# Antibody Fv substitutions against a Roseivirga helix-turn-helix regulator

The target is a helix-turn-helix transcriptional regulator from Roseivirga, or possibly one domain of it.

Target (residues written without a prefix): MPHDFSFVLFRHVAEKKWHRDNVDDKRLKAFGKHLAEIRKSKGMTQEDLAFKSELSFTQIARIETGVINTTLNTIFIICDALEISPAILFNGFES

Starting Fv (heavy chain H: and light chain L:, each numbered sequentially): VH: EVQLVQSGAEVKKPGESLKISCRGSGYTFTSYAIGWVRQMPGKGLEWMGIIFLRLDATRYSPSFQGQVTISADKSINTAYLQWSSLKASDTAMYYCARFDKVYDYDARALKYWGQGTLVTVSS VL: DIQMTQSPSSLSASVGDRVTITCRASQSVGDDLNWYQQKPGKTPKLLIYAASRLHSGVPSRFSGSGSGTDFTLTISSLQPEDFATYYCQQTYSLSNYSFGQGTKVEIK

Here is the predicted structure of the unmutated complex.
């Protein structure tokens, strides 16, 4: 059935587009830059933060460059490793 | 050029202690972690653990926790792998490797390897 | 702790053959997956990092693909110098940057 094949392709394409359209690259990059500034202000390398948070080096690097959309739980883990309130992490980077 | 030079081959008996070395040159030694990899005769590569030199902190794989000690002397750019009491099953090739950020910001790999130290433990 | 399982453990192939080696992680490692080549009596050599990125100086006949749990190393046209043992390694879990058990590629 040609329309059965088309339905499967349409569903696949729609799912890809929906997930892609939810990414705000500008905010992710600004957040990542702010995170990097806070980390550096505490005298920590990315390696130090990965060690303390037990996140992968790749996760830390990609969050700081804004190339991934990380989870809220990952942000809480990072805040714990930096010994800051989440409020500190979101404060000021939109100025 | 970046080099990791390991100490020479060792022939030991069970129960003896041993400390093998890995000297880094051609780079800022404390800027990179050093990992240790075991290869038993005819077997594959096994991750043993890593030392983060800036933090002076270590992480061991579960199979090697409590079996070996990873340490360093930063004043002579040298990392160490140490046994307090060798077993015949410790017979293997031991590599150190520098844990690098590959030029691409999103990857880590063992780019530079020492030449290996063969440890033979037999009665 | 993340186990890495390679398949096959060994294979025989002729020069010019296309060779495919797989690596499966017991849980997702994202693309934190490296491939190494080791020739007898030699130190391991980095081939592929970040699952699919070719390390400098590595011939373009080598390629890597996959993400999450399933990864593939492909040699598009096997050369005499490619007879070696190949290892995958995950660098996702700091507690154990585990290797696969290796895949030996031999002359048929």

Nothing here has been assayed; all structures and effects on binding are model predictions.

## Trial 1: L:D31G and L:T91S

L:D31, in CDR-L1, forms a salt bridge with R62, while L:T91, in CDR-L3, only grazes S56. Relative to the baseline, which is the starting Fv, the pair seems to disfavor complex formation and is not kept.

The model cannot place the variant reliably. Glycine has no charge to offer R62, a plausible cost, but the two effects cannot be separated.

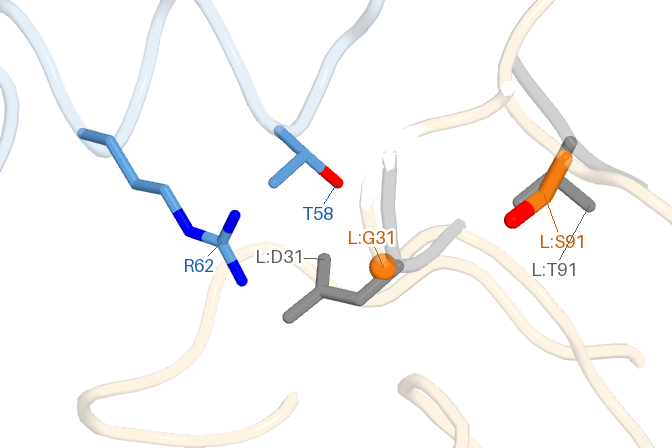
L:D31G and L:T91S near T58 and R62, with the variant laid onto the earlier pose; old side chains are gray, new ones orange and target residues blue. These views use one predicted model apiece and draw its polar contacts as dashes; the text follows the consensus of the predictions, so the two can differ.

## Trial 2: H:Y105W and L:Y92H

H:Y105, in CDR-H3, rests against R62, and L:Y92, in CDR-L3, against S56. Once both substitutions are made, the Fv is predicted to bind more loosely, so the baseline stands.

No dependable pose emerges. Tryptophan may be too bulky, or histidine may cover S56 less well.

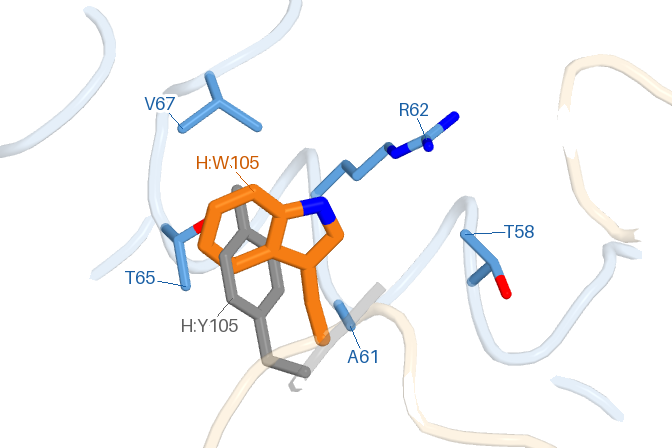
H:Y105W with T58, A61, R62, T65 and V67.

## Trial 3: H:R54K and H:F99P

H:R54, in CDR-H2, pairs with the charge of D48, and H:F99, in CDR-H3, lies against F57. Assuming the Fv acquires both substitutions, the complex is expected to be less stable. They are dropped.

The binding geometry is again uncertain. Lysine preserves the charge, whereas proline removes an aromatic ring and constrains the backbone, making it the likelier culprit.

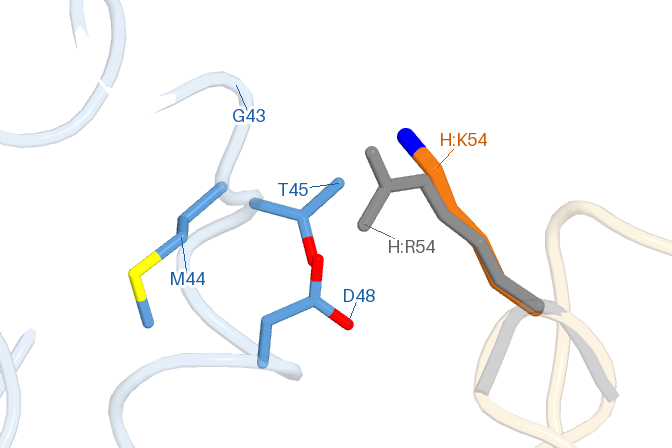
H:R54K near G43, M44, T45 and D48, with the variant laid onto the earlier pose.

## Trial 4: L:T91L and L:L94F

In CDR-L3, L:T91 skims S56 and L:L94 contacts F51. By the model's reckoning, the variant is a stronger binder, and it becomes the baseline.

L:F94 reaches A50, F51, E54 and F57, while L:L91 still only skims S56. L:D32 gains a salt bridge to R62, though the hydrogen bonds from H:R59 to the F51 backbone and from the H:D106 backbone to T58 disappear. A broad ring plausibly suits this aromatic patch, but either substitution could be responsible for the gain.

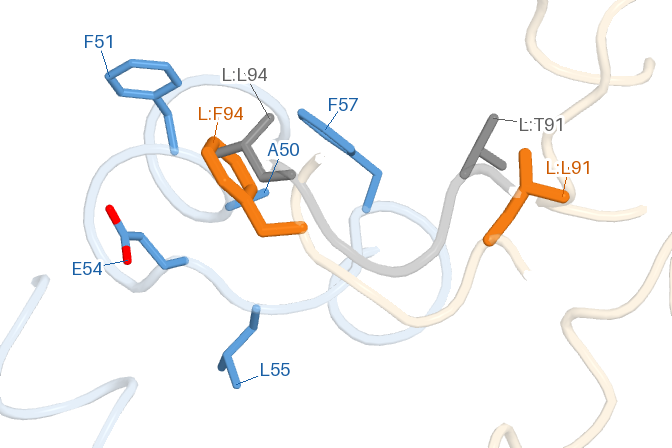
L:L94F and L:T91L with A50, F51, E54, L55 and F57.

## Trial 5: H:A107Q and L:F94Y

H:A107, in CDR-H3, sits at the edge of T58 and R62; L:F94 covers A50, F51, E54 and F57. The predicted interface is likely far worse than the baseline's, and neither substitution is retained.

The model settles on no trustworthy arrangement. Glutamine may crowd a space that fits alanine, or the tyrosine hydroxyl may be buried without a partner.

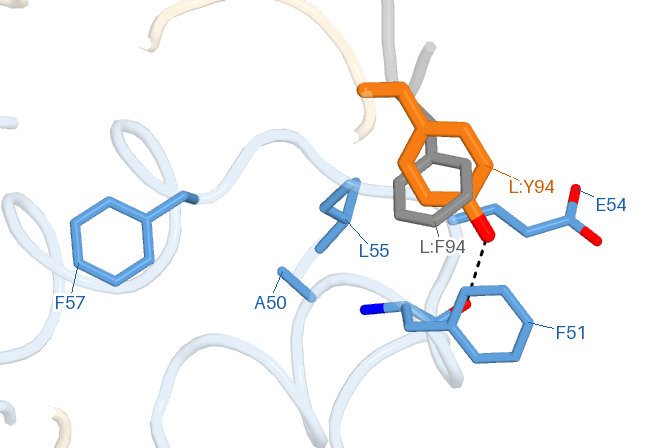
L:F94Y with A50, F51, E54, L55 and F57.

## Trial 6: H:D106N and H:R108Y

In CDR-H3, H:D106 leans on A61, while H:R108 forms a salt bridge with E47 and touches F57. In silico, the pair should raise affinity greatly, and the variant becomes the baseline.

H:N106 contacts and hydrogen-bonds to T65. H:Y108 hydrogen-bonds to Q46 and lies against E47 and F57. Nearby, H:I50 reaches F57 and H:F52 reaches E47. H:R54 exchanges its bonds to T45 and D48 for one to the G43 backbone, and H:Y105 leaves R62. Tyrosine's ring and hydroxyl may fit this mixed surface better than a charge does, though the paired substitutions leave that open.

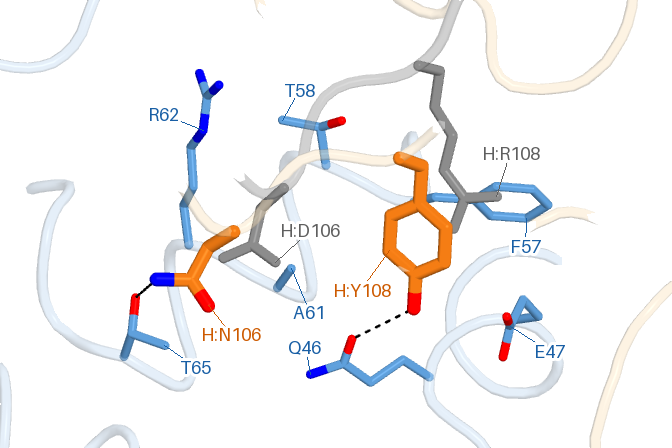
H:D106N and H:R108Y with Q46, E47, F57, T58, A61, R62 and T65.

## Trial 7: H:R54K and H:K101M

H:R54 bonds to the G43 backbone and rests on T45; H:K101, in CDR-H3, hydrogen-bonds to Q46. Relative to the baseline, the pair seems to leave complex formation about unchanged and is not adopted.

H:K54 keeps only the T45 contact, H:M101 brushes Q46 and A61, and H:R59 loses its salt bridge to E54. These polar links appear dispensable. Tolerance of lysine here also adds to the suspicion of proline in trial 3.

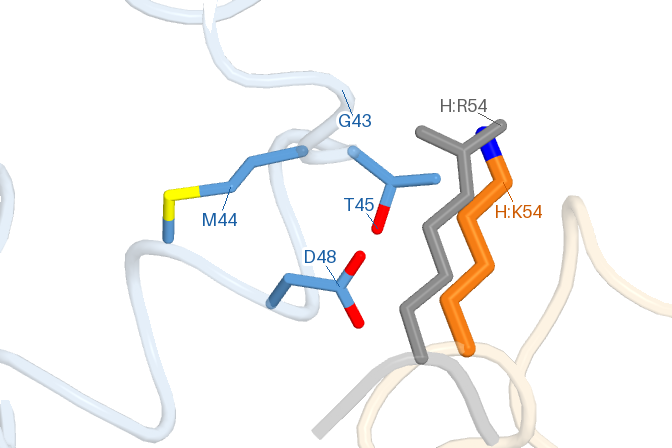
H:R54K with G43, M44, T45 and D48.

## Trial 8: L:D31N and L:L91F

L:D31 holds its salt bridge to R62, and L:L91 lightly touches S56. With both substitutions in place, the Fv is predicted to bind more loosely. The baseline stays.

L:N31 only grazes R62, although L:D32 picks up a salt bridge there. L:F91 makes marginal contact with S56 and T58, while H:I50 loses F57 and H:R54 loses G43 and T45. The missing charge or the bulkier ring could each explain the decline.

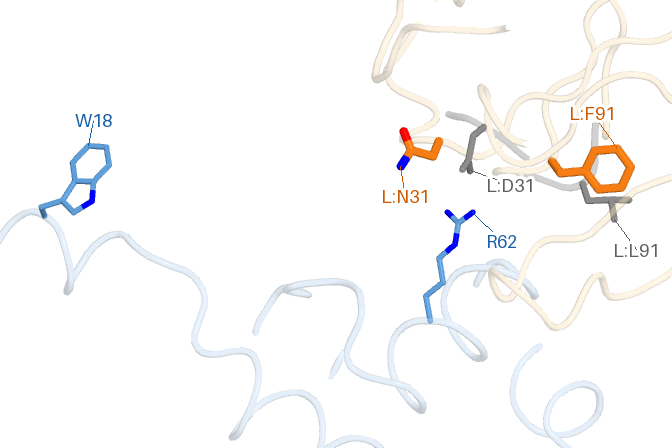
L:D31N and L:L91F with W18 and R62.

## Trial 9: H:S31A and L:D31S

H:S31, in CDR-H1, brushes T45 and E47; L:D31 pairs with R62. Assuming the Fv takes on both substitutions, the modelled complex will be much less stable, so they are discarded.

H:A31 has no persistent target contact. L:S31 hydrogen-bonds to R62, and L:D32 again supplies a salt bridge. Every variant that neutralizes L:D31 fares worse, suggesting that its charge matters, although each carries a second substitution.

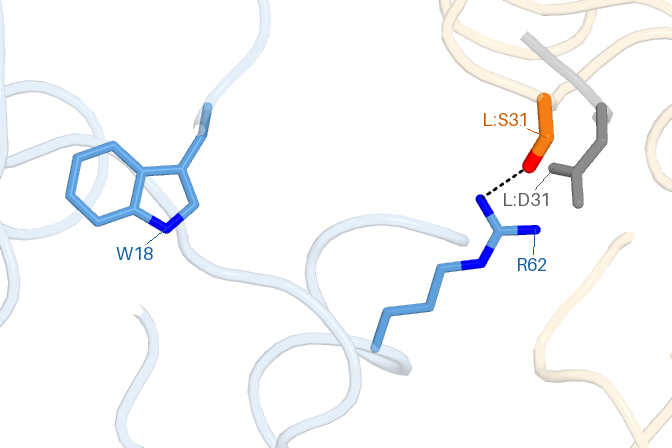
L:D31S with W18 and R62.

## Trial 10: H:F52N and L:S93G

H:F52, in CDR-H2, spans E47, F51 and F57, whereas L:S93, in CDR-L3, just reaches S56. By the model's reckoning, the variant is a far weaker binder and is set aside.

H:N52 keeps F51 and hydrogen-bonds to D48, but gives up E47 and F57. L:G93 skims S56 and F57. H:R54 regains its salt bridge to D48, while H:I50 shifts from F57 to F51. New polar bonds probably cannot replace the aromatic packing, though glycine may also loosen its loop.

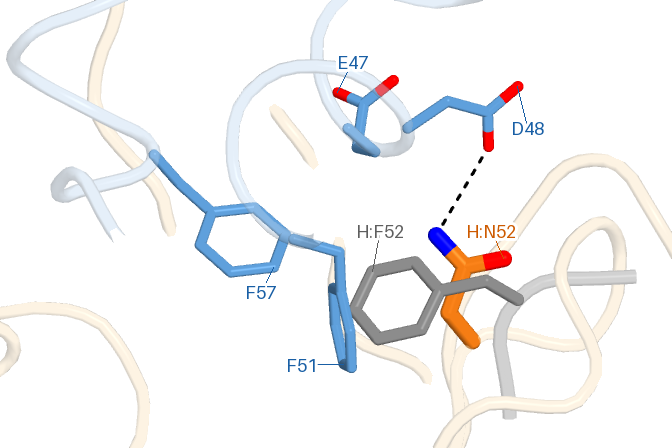
H:F52N with E47, D48, F51 and F57.

## Trial 11: H:A57G

H:A57, in CDR-H2, sits against F51. The modelled interface with glycine is likely worse than the baseline's, so alanine stays.

H:G57 scarcely meets F51, and H:R54 trades its T45 contact for a salt bridge with D48. This lone substitution suggests that even a methyl group against F51 is useful; added backbone flexibility may also cost something.

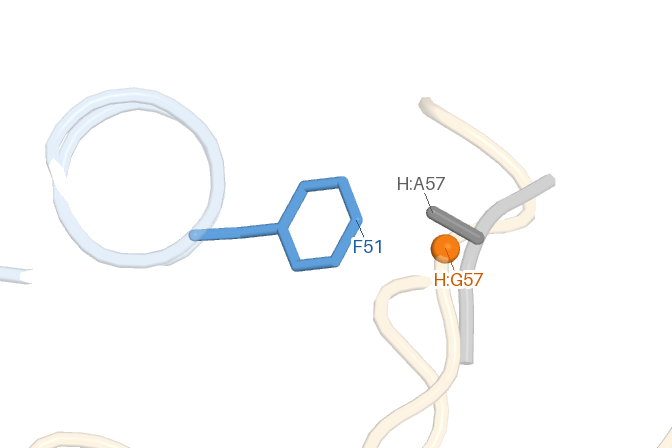
H:A57G beside F51.

## Trial 12: L:L91T

L:L91 has only its faint contact with S56, and this substitution restores the starting residue. In silico, it should lower affinity sharply, and leucine is retained.

L:T91 grazes S56 and T58. Elsewhere, H:I50 loses F57, H:F52 loses E47 and H:R54 loses its bond to G43, while H:Y108 and L:D32 gain contacts. Direct contact does not explain so large an effect. Leucine may brace the neighboring loops, which would give it a share of the gain in trial 4.

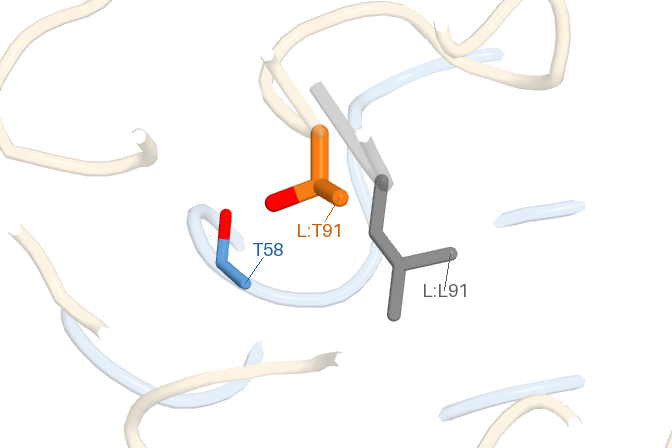
L:L91T beside T58.

## Trial 13: H:Y108I

H:Y108 hydrogen-bonds to Q46 and covers E47 and F57. Relative to the baseline, isoleucine seems to strongly disfavor complex formation in the model and is not kept.

The variant has no reliable docked position. Hydrophobicity alone appears insufficient: a short, branched side chain lacks tyrosine's reach, flat face and hydroxyl.

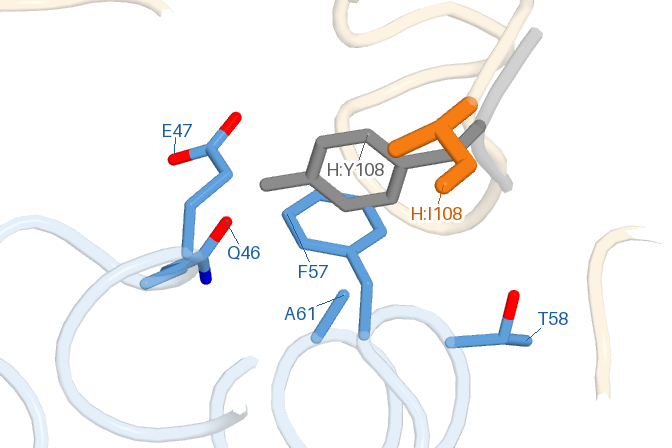
H:Y108I with Q46, E47, F57, T58 and A61.

## Trial 14: H:N106D

H:N106 touches T65 and hydrogen-bonds to it. Once aspartate is restored, the Fv is predicted to bind about as before, and the baseline keeps asparagine.

H:D106 preserves both interactions, touches A61 and bonds to R62 through its backbone. Either small polar side chain apparently serves T65, which points to H:R108Y as the main source of the gain in trial 6.

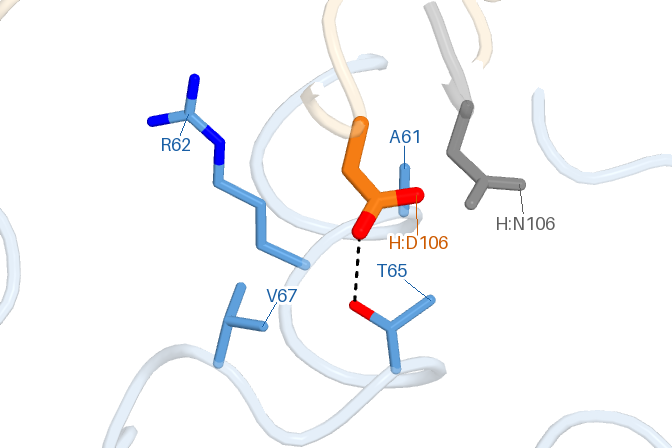
H:N106D with A61, R62, T65 and V67.

## Trial 15: H:S31D

H:S31 lies at the fringe of T45 and E47. Assuming the Fv acquires aspartate here, the complex is predicted to be more stable. This variant becomes the baseline.

H:D31 remains just as peripheral. H:I50 loses F57, and H:R59 loses both its bond to the F51 backbone and its salt bridge to E54. The contacts do not explain the improvement, particularly with acidic E47 nearby.

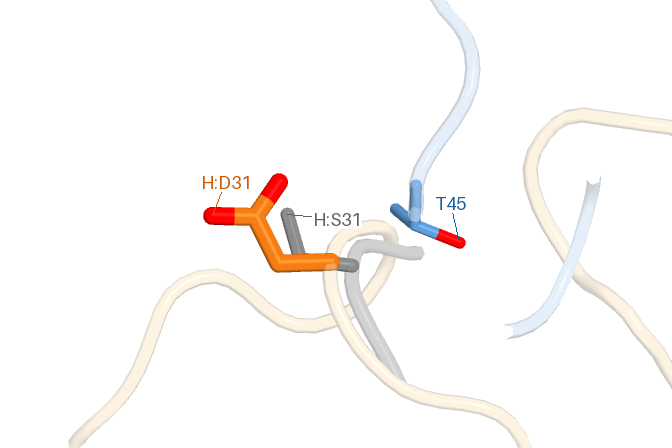
H:S31D beside T45.

## Trial 16: H:F52V and L:D32E

H:F52 contacts E47, F51 and F57; L:D32, in CDR-L1, touches and hydrogen-bonds to T58. By the model's reckoning, the variant is a weaker binder, so the baseline holds.

H:V52 retains E47 and F51 but misses F57, which H:I50 now reaches. L:E32 keeps T58 and adds a hydrogen bond to S56, while H:L55 loses F51 and K52. As in trial 10, removing the ring at H:F52 is the likely cost, though it is not tested alone.

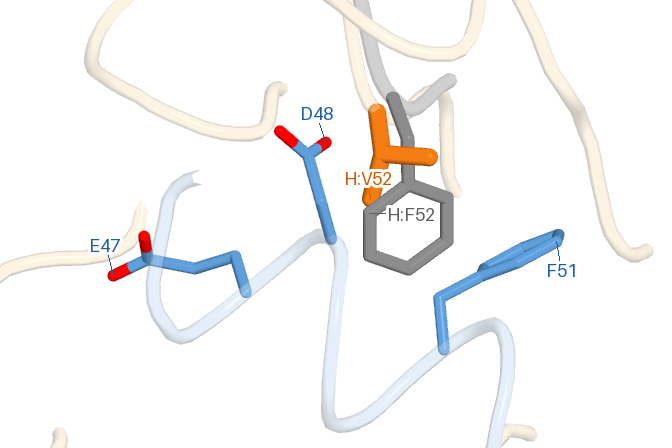
H:F52V near E47, D48 and F51, with the old binder laid onto the new pose.

## Trial 17: H:Y105T and L:G30D

H:Y105 now only brushes A61 and T65, and L:G30, in CDR-L1, makes no lasting target contact. The computed interface is likely worse than the baseline's, and the pair is dropped.

H:T105 grazes R62, and L:D30 stays clear of the target. H:N106 gains A61 but loses V67. Tyrosine may support the shape of CDR-H3, but the contacts offer no clear explanation.

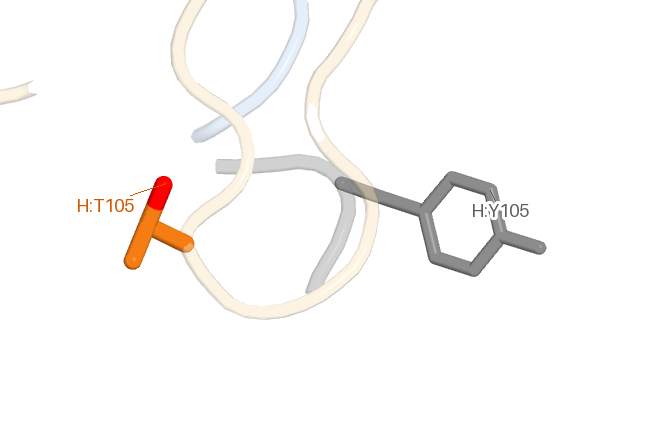
H:Y105T, with the old binder laid onto the new pose and no target residue close enough to draw.

## Trial 18: L:G30D and L:N96D

Neither L:G30 nor L:N96, in CDR-L3, touches the target consistently. In silico, the pair should leave affinity about the same, and it is not adopted.

Neither aspartate finds a steady partner, so the added charge appears to contribute little. Tolerance of L:G30D also makes H:Y105T the likelier cause of the decline in trial 17.

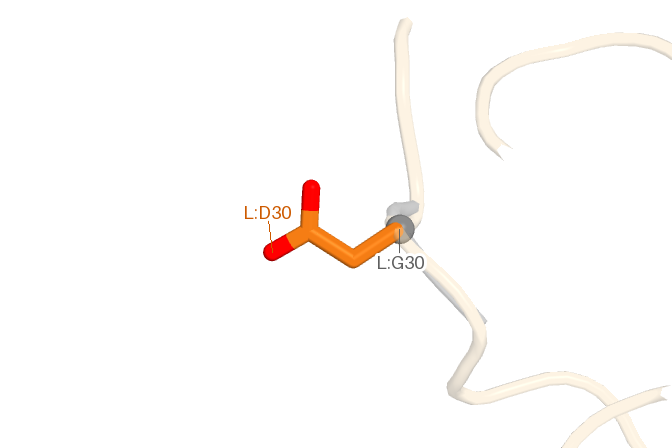
L:G30D, with no target residue close enough to draw.

## The resulting design and what the target favors

The best design is the baseline from trial 15, carrying H:S31D, H:D106N, H:R108Y, L:T91L and L:L94F. It is predicted to bind far better than the starting Fv, with a confidently modelled interface.

Final sequence: VH: EVQLVQSGAEVKKPGESLKISCRGSGYTFTDYAIGWVRQMPGKGLEWMGIIFLRLDATRYSPSFQGQVTISADKSINTAYLQWSSLKASDTAMYYCARFDKVYDYNAYALKYWGQGTLVTVSS VL: DIQMTQSPSSLSASVGDRVTITCRASQSVGDDLNWYQQKPGKTPKLLIYAASRLHSGVPSRFSGSGSGTDFTLTISSLQPEDFATYYCQQLYSFSNYSFGQGTKVEIK

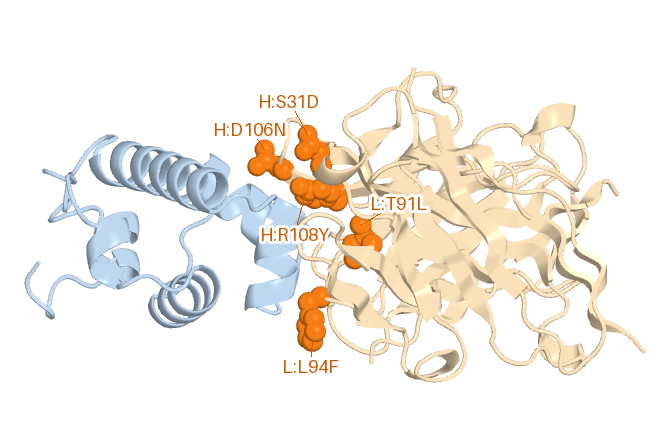
The whole final complex, with the target pale blue, the binder pale orange and side chains that differ from the start as orange spheres.

The predictions favor aromatic and nonpolar coverage of the helical residues F51 and F57. H:F52 spans both, H:L55 and H:A57 meet F51, and H:F99, H:Y108 and L:Y97 surround F57. Tyrosine at H:108, which also bonds to Q46, is the best-supported choice. L:F94 finishes against the loop residues E54 and L55, while leucine at L:91 matters despite little direct contact.

Around this core, the model favors an acid at L:31 facing R62, a hydrogen-bonding side chain at L:32 for T58, and asparagine or aspartate at H:106 for T65. Aspartate at H:31 helps for reasons that remain unclear.

The predictions argue most directly against isoleucine at H:108, threonine at L:91 and glycine at H:57. Paired substitutions also caution against removing the rings of H:F52, H:F99 or H:Y105, neutralizing L:D31, or enlarging H:A107 and L:F94 together. Salt bridges to E47, D48 and E54 appear expendable, and the predictions do not favor giving up aromatic packing to gain them.